# Designing an antibody Fv against ribosomal protein bS16

A binder for this site has to cover exposed aromatic and aliphatic side chains while accommodating the charged and polar groups around them, on a surface built from helices, strands and flexible loops. The target was small ribosomal subunit protein bS16 from Riesia, and the binder was an antibody Fv. All structures were computational predictions, and all outcomes were calculated from their interfaces rather than measured.

Target sequence: MVIVKLARFGKKKNPFYKIVVTDRKYVRNGCFIEKIGFFDPIFSSKKKNFLQIKMDRLQYWKDQGAIFSEKVKWIVKTMRKSDFSKT

Starting design: VH: DVQLVESGGGLVQPGGSRKLSCAASGFTINDYLIHWVRQAPEMGLEWVAYIFIPFDLIYYGDTVKGRFTISRDNPKNTLFLQMTSLRSEDTAMYYCARPKRLNLRGLYLMDYWGQGTSVTVSS VL: NIMLTQSPSSLAVSAGERVTMSCKSTQSLYAEALKKNLLAWYQQKPGQSPKLLIYWASTRASGVPDRFTGSGSGTDFTLTINSVQPEDLAVYYCHQSLDGHTFGGGTKLEIK

Predicted structure:
């Protein structure tokens, strides 16, 4: 079963998320199939972008029946409600 | 209609505890970042904390860190601010606030404010 | 830890006059990821909750009259009211959200 979810990186006070595609049978090894983006909710002054999603890859995995985590669903919903997808 | 209503204020002794509520209507708190902001009598505004519910991210201001805790009751669409070890300088009107839109670029904006609930810490 | 200093602390003007007030930050408020300064201005009228006026230093919030103008970048920011109206009697606060959250001490505007 393929899942699109967020993987948390960064420090306790400064979370940074990678948007990753995983398979349930490989999860225990810490591996992922593909990184399709990132989300930085803190807006660090040093980073050029706070959100990136490879939309063609997101659509591909959706078409393959991948399950989206609640956090990924929230990001997608937020993008559809605004002209935010420029990154 | 979007509305935030604070409650649970009142008189409390130094060292005491108090739990404030922020009841939301017209939207689900599950989608938003919501702030607590306070204002001491005849003083300026002080940011207290926020919760970004979609990501379970909670941050506190330095003056309240370790003494205040945000929690929530999702079925009741309500946030709480649990305050402990209260001091006289915690005497204030307490507001909750959220951004107007679900927009990542404006995530920290405070467009909608409640009317506030007053907490008095008196010895 | 970013501090905001507002000046003047108070002022009084006649209706129709132009008012300028300052907010200075101890650090730049520019966020490269947004290409915006994360500085906002809030208005608080007597007995009321605060109201957002300006965000990203210069963007007016919805429903805010054109007489309110935000300007500045980096560490120095200004709120200007071109033709002050009686209903503009309030305290004005700047707020930063780049690193933590900080309000300035406020500028009280009175109408003569």
């Amino acid at each position: 079963m393929v899942i699109v979810k967020l993987a948390r990186f960064g420090k306790k006070k400064n979370p940074f998320y990678k948007i990753v595609v995983t398979d349930r049978k490989y999860v225990r090894n810490g591996c992922f199939i593909e990184k399709i983006g990132f989300f930085d909710p803190i807006f660090s002054s040093k980073k050029k972008n706070f959100l990136q999603i490879k939309m063609d890859r997101l659509q591909y995995w959706k078409d393959q029946g991948a399950i989206f985590s609640e956090k990924v669903k929230w990001i997608v919903k937020t993008m559809r409600k605004s002209d935010f997808s420029k990154t | 209609d979007v509305q935030l209503v604070e409650s649970g204020g009142g008189l409390v002794q130094p060292g005491g505890s108090r739990k404030l509520s922020c009841a939301a209507s017209g939207f689900t708190i599950n989608d938003y970042l919501i702030h607590w902001v306070r204002q001491a009598p005849e003083m300026g505004l002080e940011w207290v904390a926020y919760i970004f519910i979609p990501f379970d991210l909670i941050y506190y201001g330095d003056t309240v860190k370790g003494r205040f805790t945000i929690s929530r009751d999702n079925p009741k669409n309500t946030l709480f601010l649990q305050m402990t070890s209260l001091r006289s300088e915690d005497t204030a009107m307490y507001y909750c606030a959220r951004p107007k839109r679900l927009n990542l670029r404006g995530l920290y904006l405070m467009d909608y404010w409640g009317q506030g609930t007053s907490v008095t810490v008196s010895s | 830890n970013i501090m905001l200093t507002q000046s003047p602390s108070s002022l009084a003007v006649s209706a129709g006059e132009r008012v300028t007030m300052s907010c200075k930050s101890t650090q730049s408020l520019y966020a490269e990821a947004l290409k915006k300064n994360l500085l906002a201005w809030y208005q608080q009228k007597p007995g009321q909750s605060p109201k957002l006026l300006i965000y990203w230093a210069s963007t007016r919030a919805s429903g805010v009259p054109d007489r309110f103008t935000g300007s500045g970048s980096g560490t120095d920011f200004t709120l200007t009211i071109n033709s002050v109206q009686p209903e503009d009697l309030a305290v004005y606060y700047c707020h930063q959200s780049l690193d933590g959250h900080t309000f300035g001490g406020g500028t009280k505007l009175e109408i003569k």

Numbering runs sequentially along each chain, not by an antibody scheme. Binder residues are marked heavy-chain or light-chain, and unmarked residues are the target's. Each variant was built on and compared with the baseline, the best design up to that point.

Initially, heavy-chain Phe55 in CDR-H2 lay against Leu6, Tyr17, Phe39, Lys71, Trp74 and Ile75. CDR-H3 reached both the helix bearing Trp74 and the loop bearing Phe43 and Phe50, which CDR-L1 also touched.

## 1. Heavy-chain N103G/L104Y, light-chain L98F

These substitutions left predicted complex formation about unchanged, so the starting design remained the baseline. In CDR-H3, heavy-chain Tyr104 kept the leucine's contact with Phe50 but exchanged Phe39, Trp74 and Thr78 for Phe84. Heavy-chain position 103 stayed peripheral, while light-chain Phe98 in CDR-L3 picked up Lys46. Gains and losses may have cancelled.

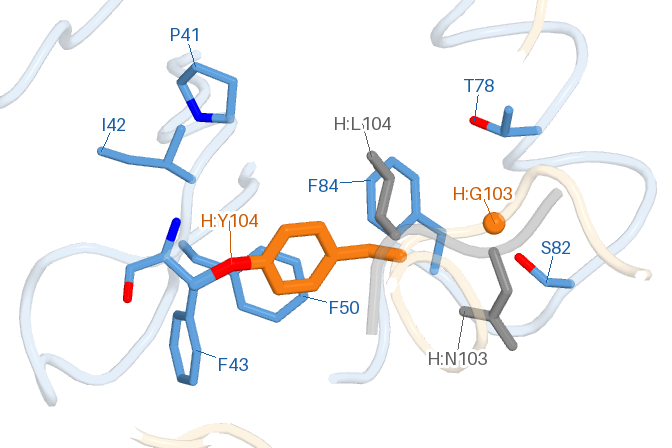
Heavy-chain L104Y/N103G near Phe43, Phe50, Thr78 and Phe84, with old side chains gray, new ones orange and target residues blue. Only one of the repeated predictions is pictured each time, with dashes for its possible hydrogen bonds; only those that persist from model to model count as bonds in the text.

## 2. Heavy-chain P54L/Y59L/L102I

Following these substitutions, the complex showed improved predicted binding, and the variant became the baseline. Heavy-chain Pro54 had touched only Trp74, whereas leucine also reached Glu70 and Lys71. Heavy-chain Ile102 settled against Trp74 and Lys77, which the leucine had merely grazed. Fuller nonpolar coverage of this helix probably outweighed the loss of heavy-chain Tyr59's hydrogen bond to Lys13 and heavy-chain Asp31's salt bridge to Lys77.

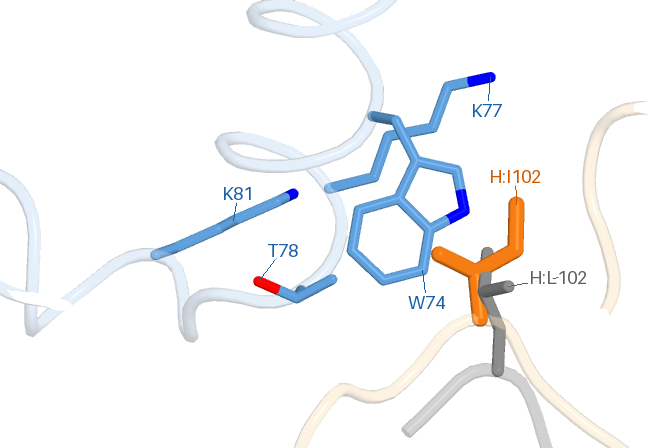
Heavy-chain L102I beside Trp74, Lys77, Thr78 and Lys81.

## 3. Heavy-chain F52K/F55Y/N103T

This set was expected to weaken the complex severely, and it yielded no reliable binding arrangement. Heavy-chain Phe52 had rested on Trp74, and heavy-chain Phe55 in the largely hydrophobic patch around Tyr17 and Phe39. Burying a charge or a hydroxyl at either place could be costly. Heavy-chain Asn103 had hardly touched the target.

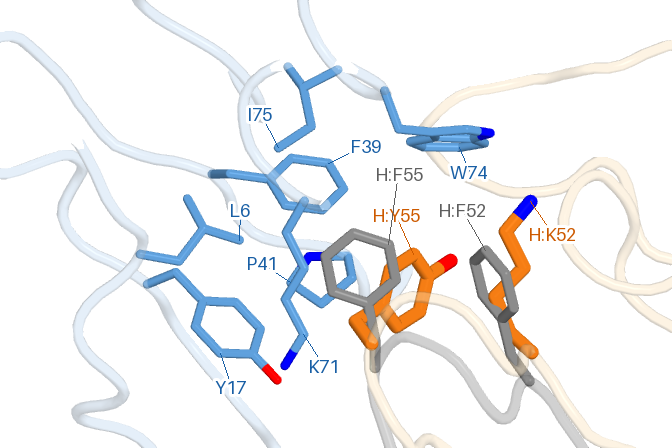
Heavy-chain F55Y/F52K with Leu6, Tyr17, Phe39 and Trp74.

## 4. Heavy-chain D31G/L104Q, light-chain L98W

The predicted consequence for complex formation was a loss. The binder shifted, and heavy-chain Gln104 hydrogen-bonded to Asn49 and touched Phe43 and Phe50, but abandoned the leucine's contacts with Phe39, Leu51 and Thr78. An amide may suit that nonpolar surface poorly. In CDR-H1, heavy-chain Gly31 lost the backbone hydrogen bond to Trp74, while light-chain Trp98 traded packing on Ser45 for a backbone hydrogen bond with Lys46.

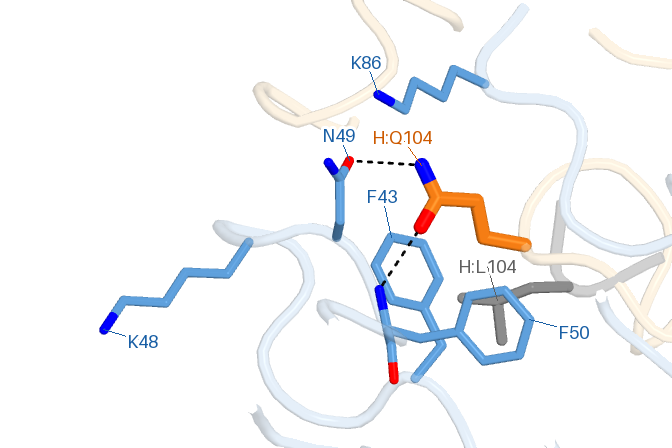
Heavy-chain L104Q near Phe43, Asn49 and Phe50, with the old binder laid onto the new pose.

## 5. Heavy-chain L54V/L107P, light-chain D99Q

With these substitutions, modelled binding was greatly impaired. The shorter heavy-chain Val54 retained Trp74 but no longer reached Glu70 or Lys71. Heavy-chain Pro107 left Trp74 for Ile42, keeping Phe43. Light-chain Gln99 lost the aspartate's hydrogen bonds to Ser44 and Ser45. The binder moved, plausibly because its hold on both helix and loop had loosened.

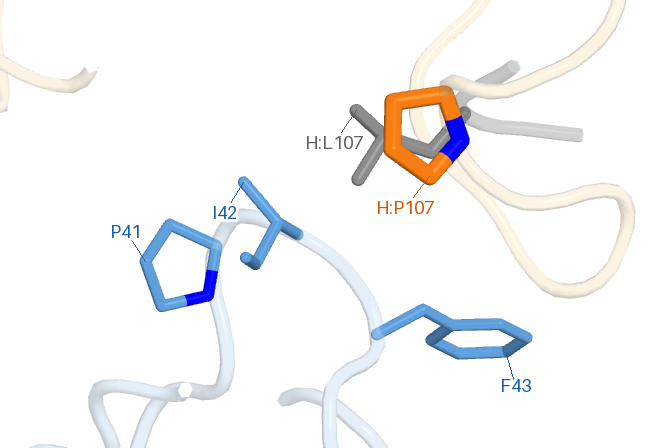
Heavy-chain L107P near Pro41, Ile42 and Phe43, with the old binder laid onto the new pose.

## 6. Heavy-chain F55Y/L104M/Y108G

This combination was expected to weaken the complex sharply, and no dependable pose emerged. Glycine removed the heavy-chain Tyr108 side chain, which had packed on Phe43 and hydrogen-bonded to its backbone. Methionine replaced heavy-chain Leu104 beside Phe39 and Leu51. F55Y again put a hydroxyl at the hydrophobic patch, making it a suspect, though it was never tested alone.

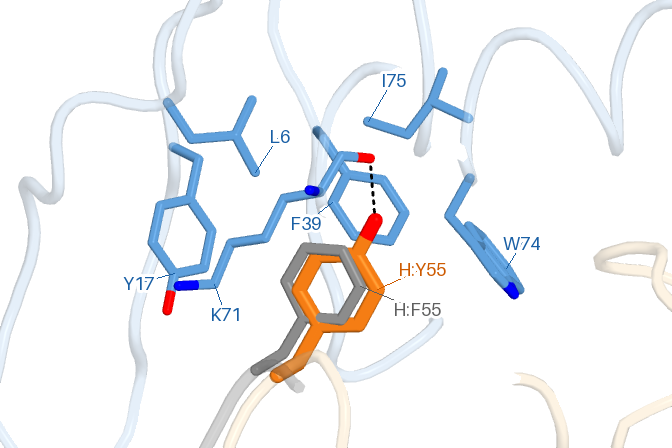
Heavy-chain F55Y among Leu6, Tyr17, Phe39, Lys71, Trp74 and Ile75.

## 7. Heavy-chain F52Y/L104F, light-chain A33V

The computed result was a large loss, with no convincing placement of the binder. Each substitution enlarged a contacting residue: heavy-chain Phe52 on Trp74, heavy-chain Leu104 among Phe39, Phe43 and Leu51, and light-chain Ala33 against Lys48, Asn49 and Phe50. Crowding was possible, but tyrosine had been tolerated at heavy-chain position 104 in variant 1, so a ring there was not a sufficient explanation.

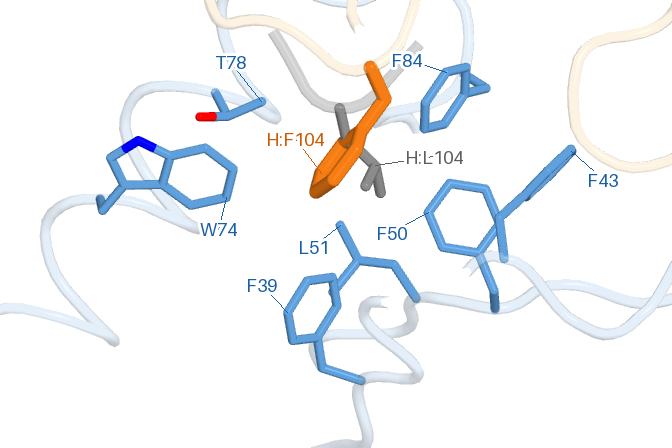
Heavy-chain L104F with Phe39, Phe43, Phe50, Leu51 and Trp74.

## 8. Heavy-chain F52Y/L57M, light-chain L98S

Following these changes, predicted binding was badly impaired and the pose was uncertain. Heavy-chain Leu57 had lain against Pro15 and Pro41, and light-chain Leu98 against Ser45. F52Y was shared with variant 7, hinting that a hydroxyl beside Trp74 was unwelcome, although the accompanying substitutions could also have been responsible.

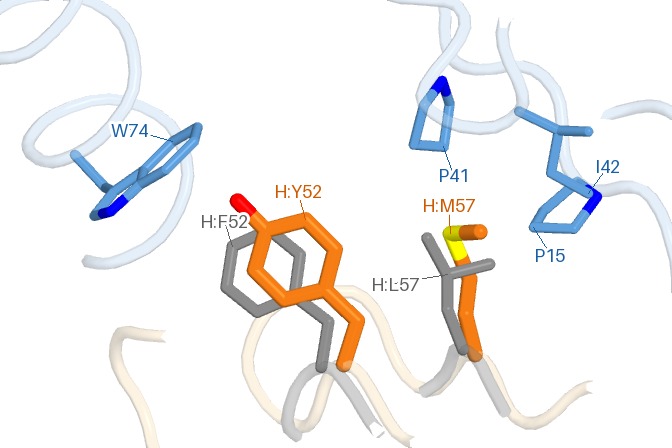
Heavy-chain L57M/F52Y near Pro15, Pro41, Ile42 and Trp74.

## 9. Heavy-chain D31Y, light-chain L34F/S97G

These substitutions were expected to strengthen the complex and were carried into a new baseline. Heavy-chain Tyr31 kept the backbone hydrogen bond to Trp74, packed on Glu70 and Trp74, and hydrogen-bonded to Glu70. A ring with a hydroxyl plausibly suited this half-nonpolar, half-acidic spot better than aspartate. Light-chain Phe34 offered a broader face to the leucine's partners, Phe43 and Phe50, while light-chain position 97 stayed marginal. The individual contributions were not separated.

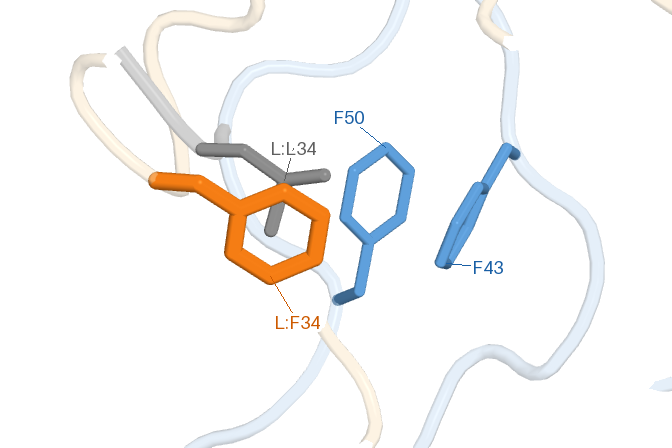
Light-chain L34F beside Phe43 and Phe50.

## 10. Heavy-chain R105G/L107K, light-chain S62K

For predicted complex formation, this set meant a loss. Heavy-chain Lys107 kept Phe43 and hydrogen-bonded to the Pro41 backbone, but gave up the leucine's contact with Trp74. A charged side chain may bridge those aromatic rings less well. Heavy-chain Arg105 had only brushed Lys81, and light-chain position 62 in CDR-L2 made no lasting contact with either residue in place.

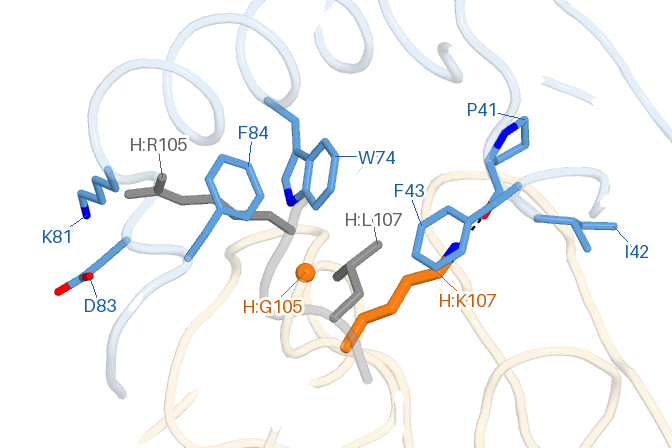
Heavy-chain L107K/R105G with Pro41, Phe43, Trp74 and Lys81.

## 11. Heavy-chain F52M/L107F, light-chain D99E

After these substitutions, the complex showed impaired binding in the prediction. Heavy-chain Met52 still touched Trp74, but heavy-chain Phe107 lost it and retained only Phe43. Light-chain Glu99 held Ser45 but lost Ser44 and the hydrogen bond to the Ser45 backbone. Since glutamate preserved the charge, the shorter reach of aspartate seemed to matter at this serine pair.

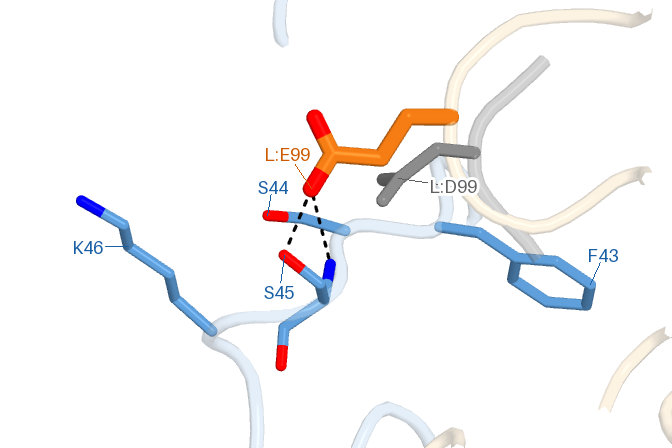
Light-chain D99E near Phe43, Ser44, Ser45 and Lys46.

## 12. Heavy-chain L54G, light-chain S62T/G97L

This variant was expected to form a much weaker complex. Heavy-chain Gly54 made a backbone hydrogen bond with Lys71 but lost the leucine's packing on Glu70, Lys71 and Trp74. Heavy-chain Tyr31 also lost its hydrogen bonds to the helix. Neither light-chain position made substantial contact before or after, so the missing leucine was the likeliest cause.

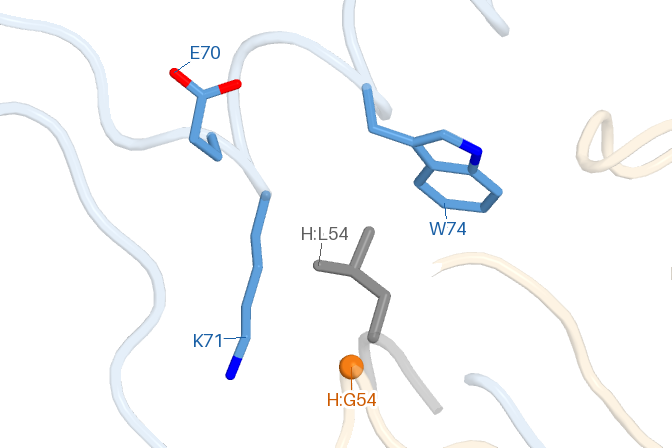
Heavy-chain L54G beside Glu70, Lys71 and Trp74.

## 13. Heavy-chain F52L/K100S/I102E

The modelled consequence was a large loss. Heavy-chain Glu102 formed a salt bridge with Lys77 but surrendered the isoleucine's packing on Trp74 and Thr78, and the binder shifted. An exposed ion pair was probably poor compensation for that nonpolar contact. Heavy-chain Leu52 remained on Trp74, while heavy-chain Ser100 lost the lysine's faint contact with Phe84.

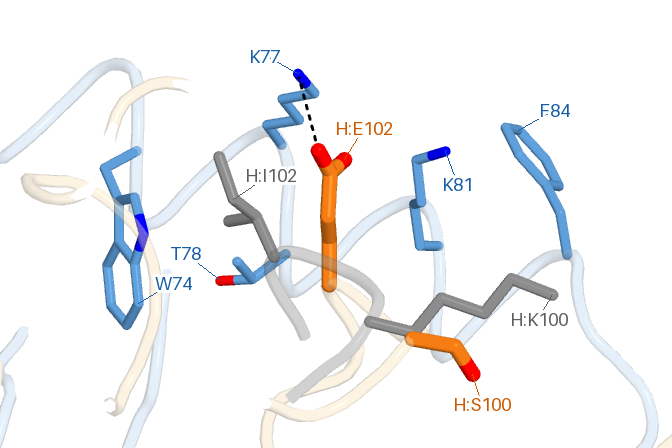
Heavy-chain I102E/K100S with Trp74, Lys77, Thr78 and Phe84.

## 14. Heavy-chain I102F/D111I, light-chain A33D

Following these substitutions, predicted binding fell steeply. Heavy-chain Phe102 lay on Lys77 and Lys81 instead of spanning Trp74, Lys77 and Thr78, suggesting that shape mattered as well as hydrophobicity. Light-chain Asp33 gained loop contacts, including a hydrogen bond to the Phe50 backbone, but lost the alanine's backbone pairing with Lys48. Heavy-chain Ile111 lost the aspartate's slight contact with Phe84.

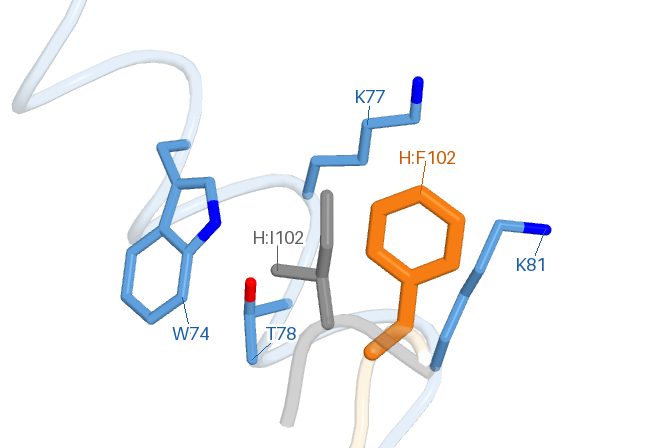
Heavy-chain I102F beside Trp74, Lys77, Thr78 and Lys81.

## 15. Heavy-chain L54R/F55M, light-chain Y55F

These changes were expected to weaken the complex greatly. Heavy-chain Arg54 kept only Trp74. Heavy-chain Met55 retained Tyr17, Phe39 and Trp74 but lost Leu6 and Lys71, apparently filling the patch less completely than a ring. In the framework, light-chain Phe55 lacked the hydroxyl that had bonded to the backbone of Phe84 and Ser85. A new salt bridge between heavy-chain Asp56 and Arg8 did not compensate.

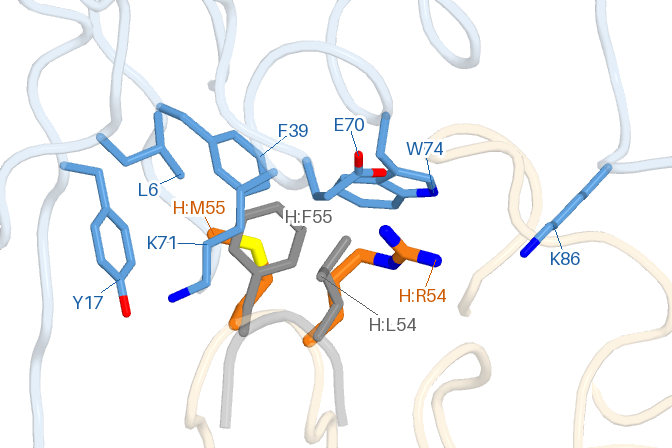
Heavy-chain F55M/L54R among Leu6, Tyr17, Phe39, Glu70, Lys71 and Trp74.

## 16. Heavy-chain R105S/L109F, light-chain A61P

The predicted effect on complex formation was a loss. Heavy-chain Phe109 lost the leucine's packing on Phe84, heavy-chain Ser105 lost the arginine's glancing contact with Lys81, and light-chain position 61 stayed out of contact. The binder shifted, and light-chain Asp99 lost its hydrogen bond to Ser44. The small local changes did not readily explain this movement.

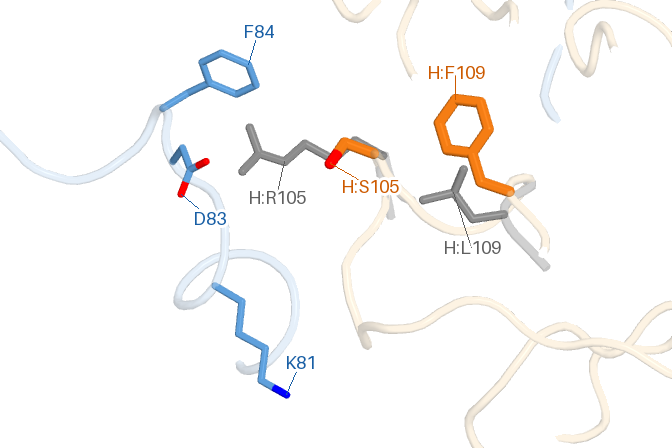
Heavy-chain R105S/L109F near Lys81, Asp83 and Phe84.

## 17. Heavy-chain F52L/R101N/N103R

With these substitutions, the complex showed improved predicted binding, and the variant became the baseline. Heavy-chain Asn103 had scarcely touched Thr78, whereas arginine packed against Asp83 and formed a salt bridge with it. Unlike the ion pair in variant 13, this one came from a previously underused position, which may explain the gain. Heavy-chain Asn101 came into slight contact with Asp83. Heavy-chain Leu52 kept Trp74, suggesting that F52L alone had not caused the outcome of variant 13.

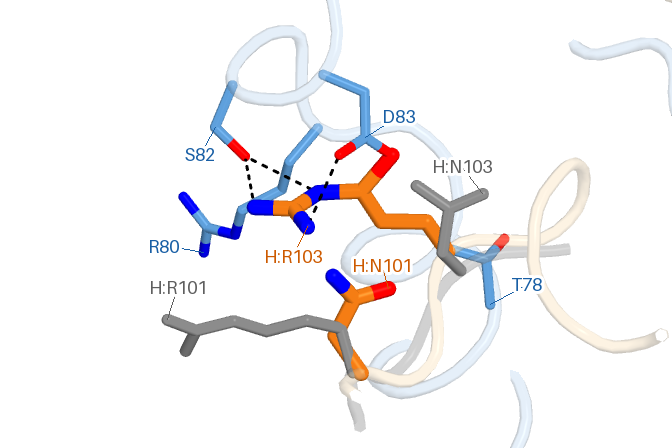
Heavy-chain N103R/R101N with Thr78, Arg80, Ser82 and Asp83.

## 18. Heavy-chain L52N/R103K/L104K

This set was expected to weaken the complex severely, and no trustworthy pose was obtained. It put an amide where heavy-chain Leu52 had covered Trp74, and a charge where heavy-chain Leu104 had packed on Phe43 and Leu51. Both could be costly to bury. Heavy-chain Lys103 preserved the charge that had paired with Asp83, but its own effect could not be judged.

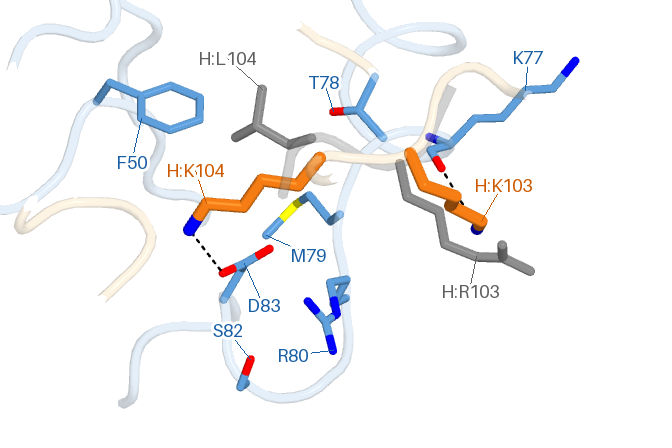
Heavy-chain L104K/R103K near Phe50, Thr78 and Asp83.

## The resulting design

Variant 17 was the best overall, with a confidently modelled interface and far better predicted binding than the starting design. It carried heavy-chain D31Y/F52L/P54L/Y59L/R101N/L102I/N103R and light-chain L34F/S97G.

Final design: VH: DVQLVESGGGLVQPGGSRKLSCAASGFTINYYLIHWVRQAPEMGLEWVAYILILFDLILYGDTVKGRFTISRDNPKNTLFLQMTSLRSEDTAMYYCARPKNIRLRGLYLMDYWGQGTSVTVSS VL: NIMLTQSPSSLAVSAGERVTMSCKSTQSLYAEAFKKNLLAWYQQKPGQSPKLLIYWASTRASGVPDRFTGSGSGTDFTLTINSVQPEDLAVYYCHQGLDGHTFGGGTKLEIK

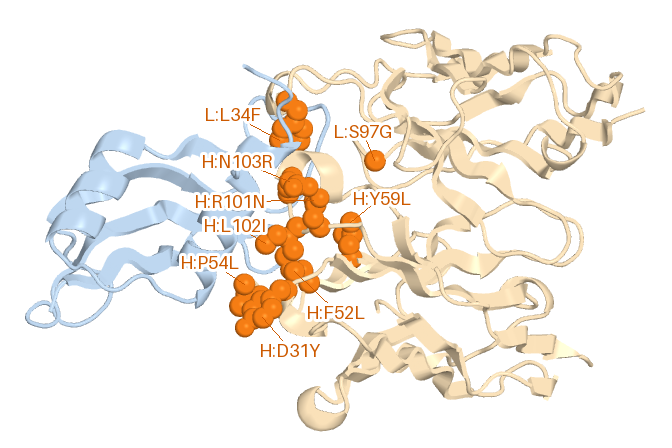
The whole final complex, with the target pale blue, the binder pale orange and side chains that differ from the start as orange spheres.

## What this target wants from a binder

Substitutions were tested in groups, so preferences at single positions remain inferences. The predictions favored nonpolar coverage of Trp74 and its helix by heavy-chain Leu52 (or Phe52), Leu54, Ile102 and Leu107, with heavy-chain Tyr31 adding a hydrogen bond to Glu70. Heavy-chain Phe55 supplied a plain aromatic ring for the patch around Leu6, Tyr17 and Phe39. On the loop side, they favored heavy-chain Leu104 against Phe43 and Leu51, light-chain Phe34 against Phe43 and Phe50, and a small light-chain Ala33 pairing with the Lys48 backbone.

Charges were favored at the edges, with light-chain Asp99 at Ser44 and Ser45 and heavy-chain Arg103 at Asp83. The predictions disfavored variants with tyrosine at heavy-chain positions 52 or 55, amides or charges replacing the central nonpolar residues, a shorter side chain than leucine at heavy-chain position 54, or phenylalanine at heavy-chain positions 102 or 107. New polar contacts were favored when they added to the hydrophobic packing, and generally not when they displaced it.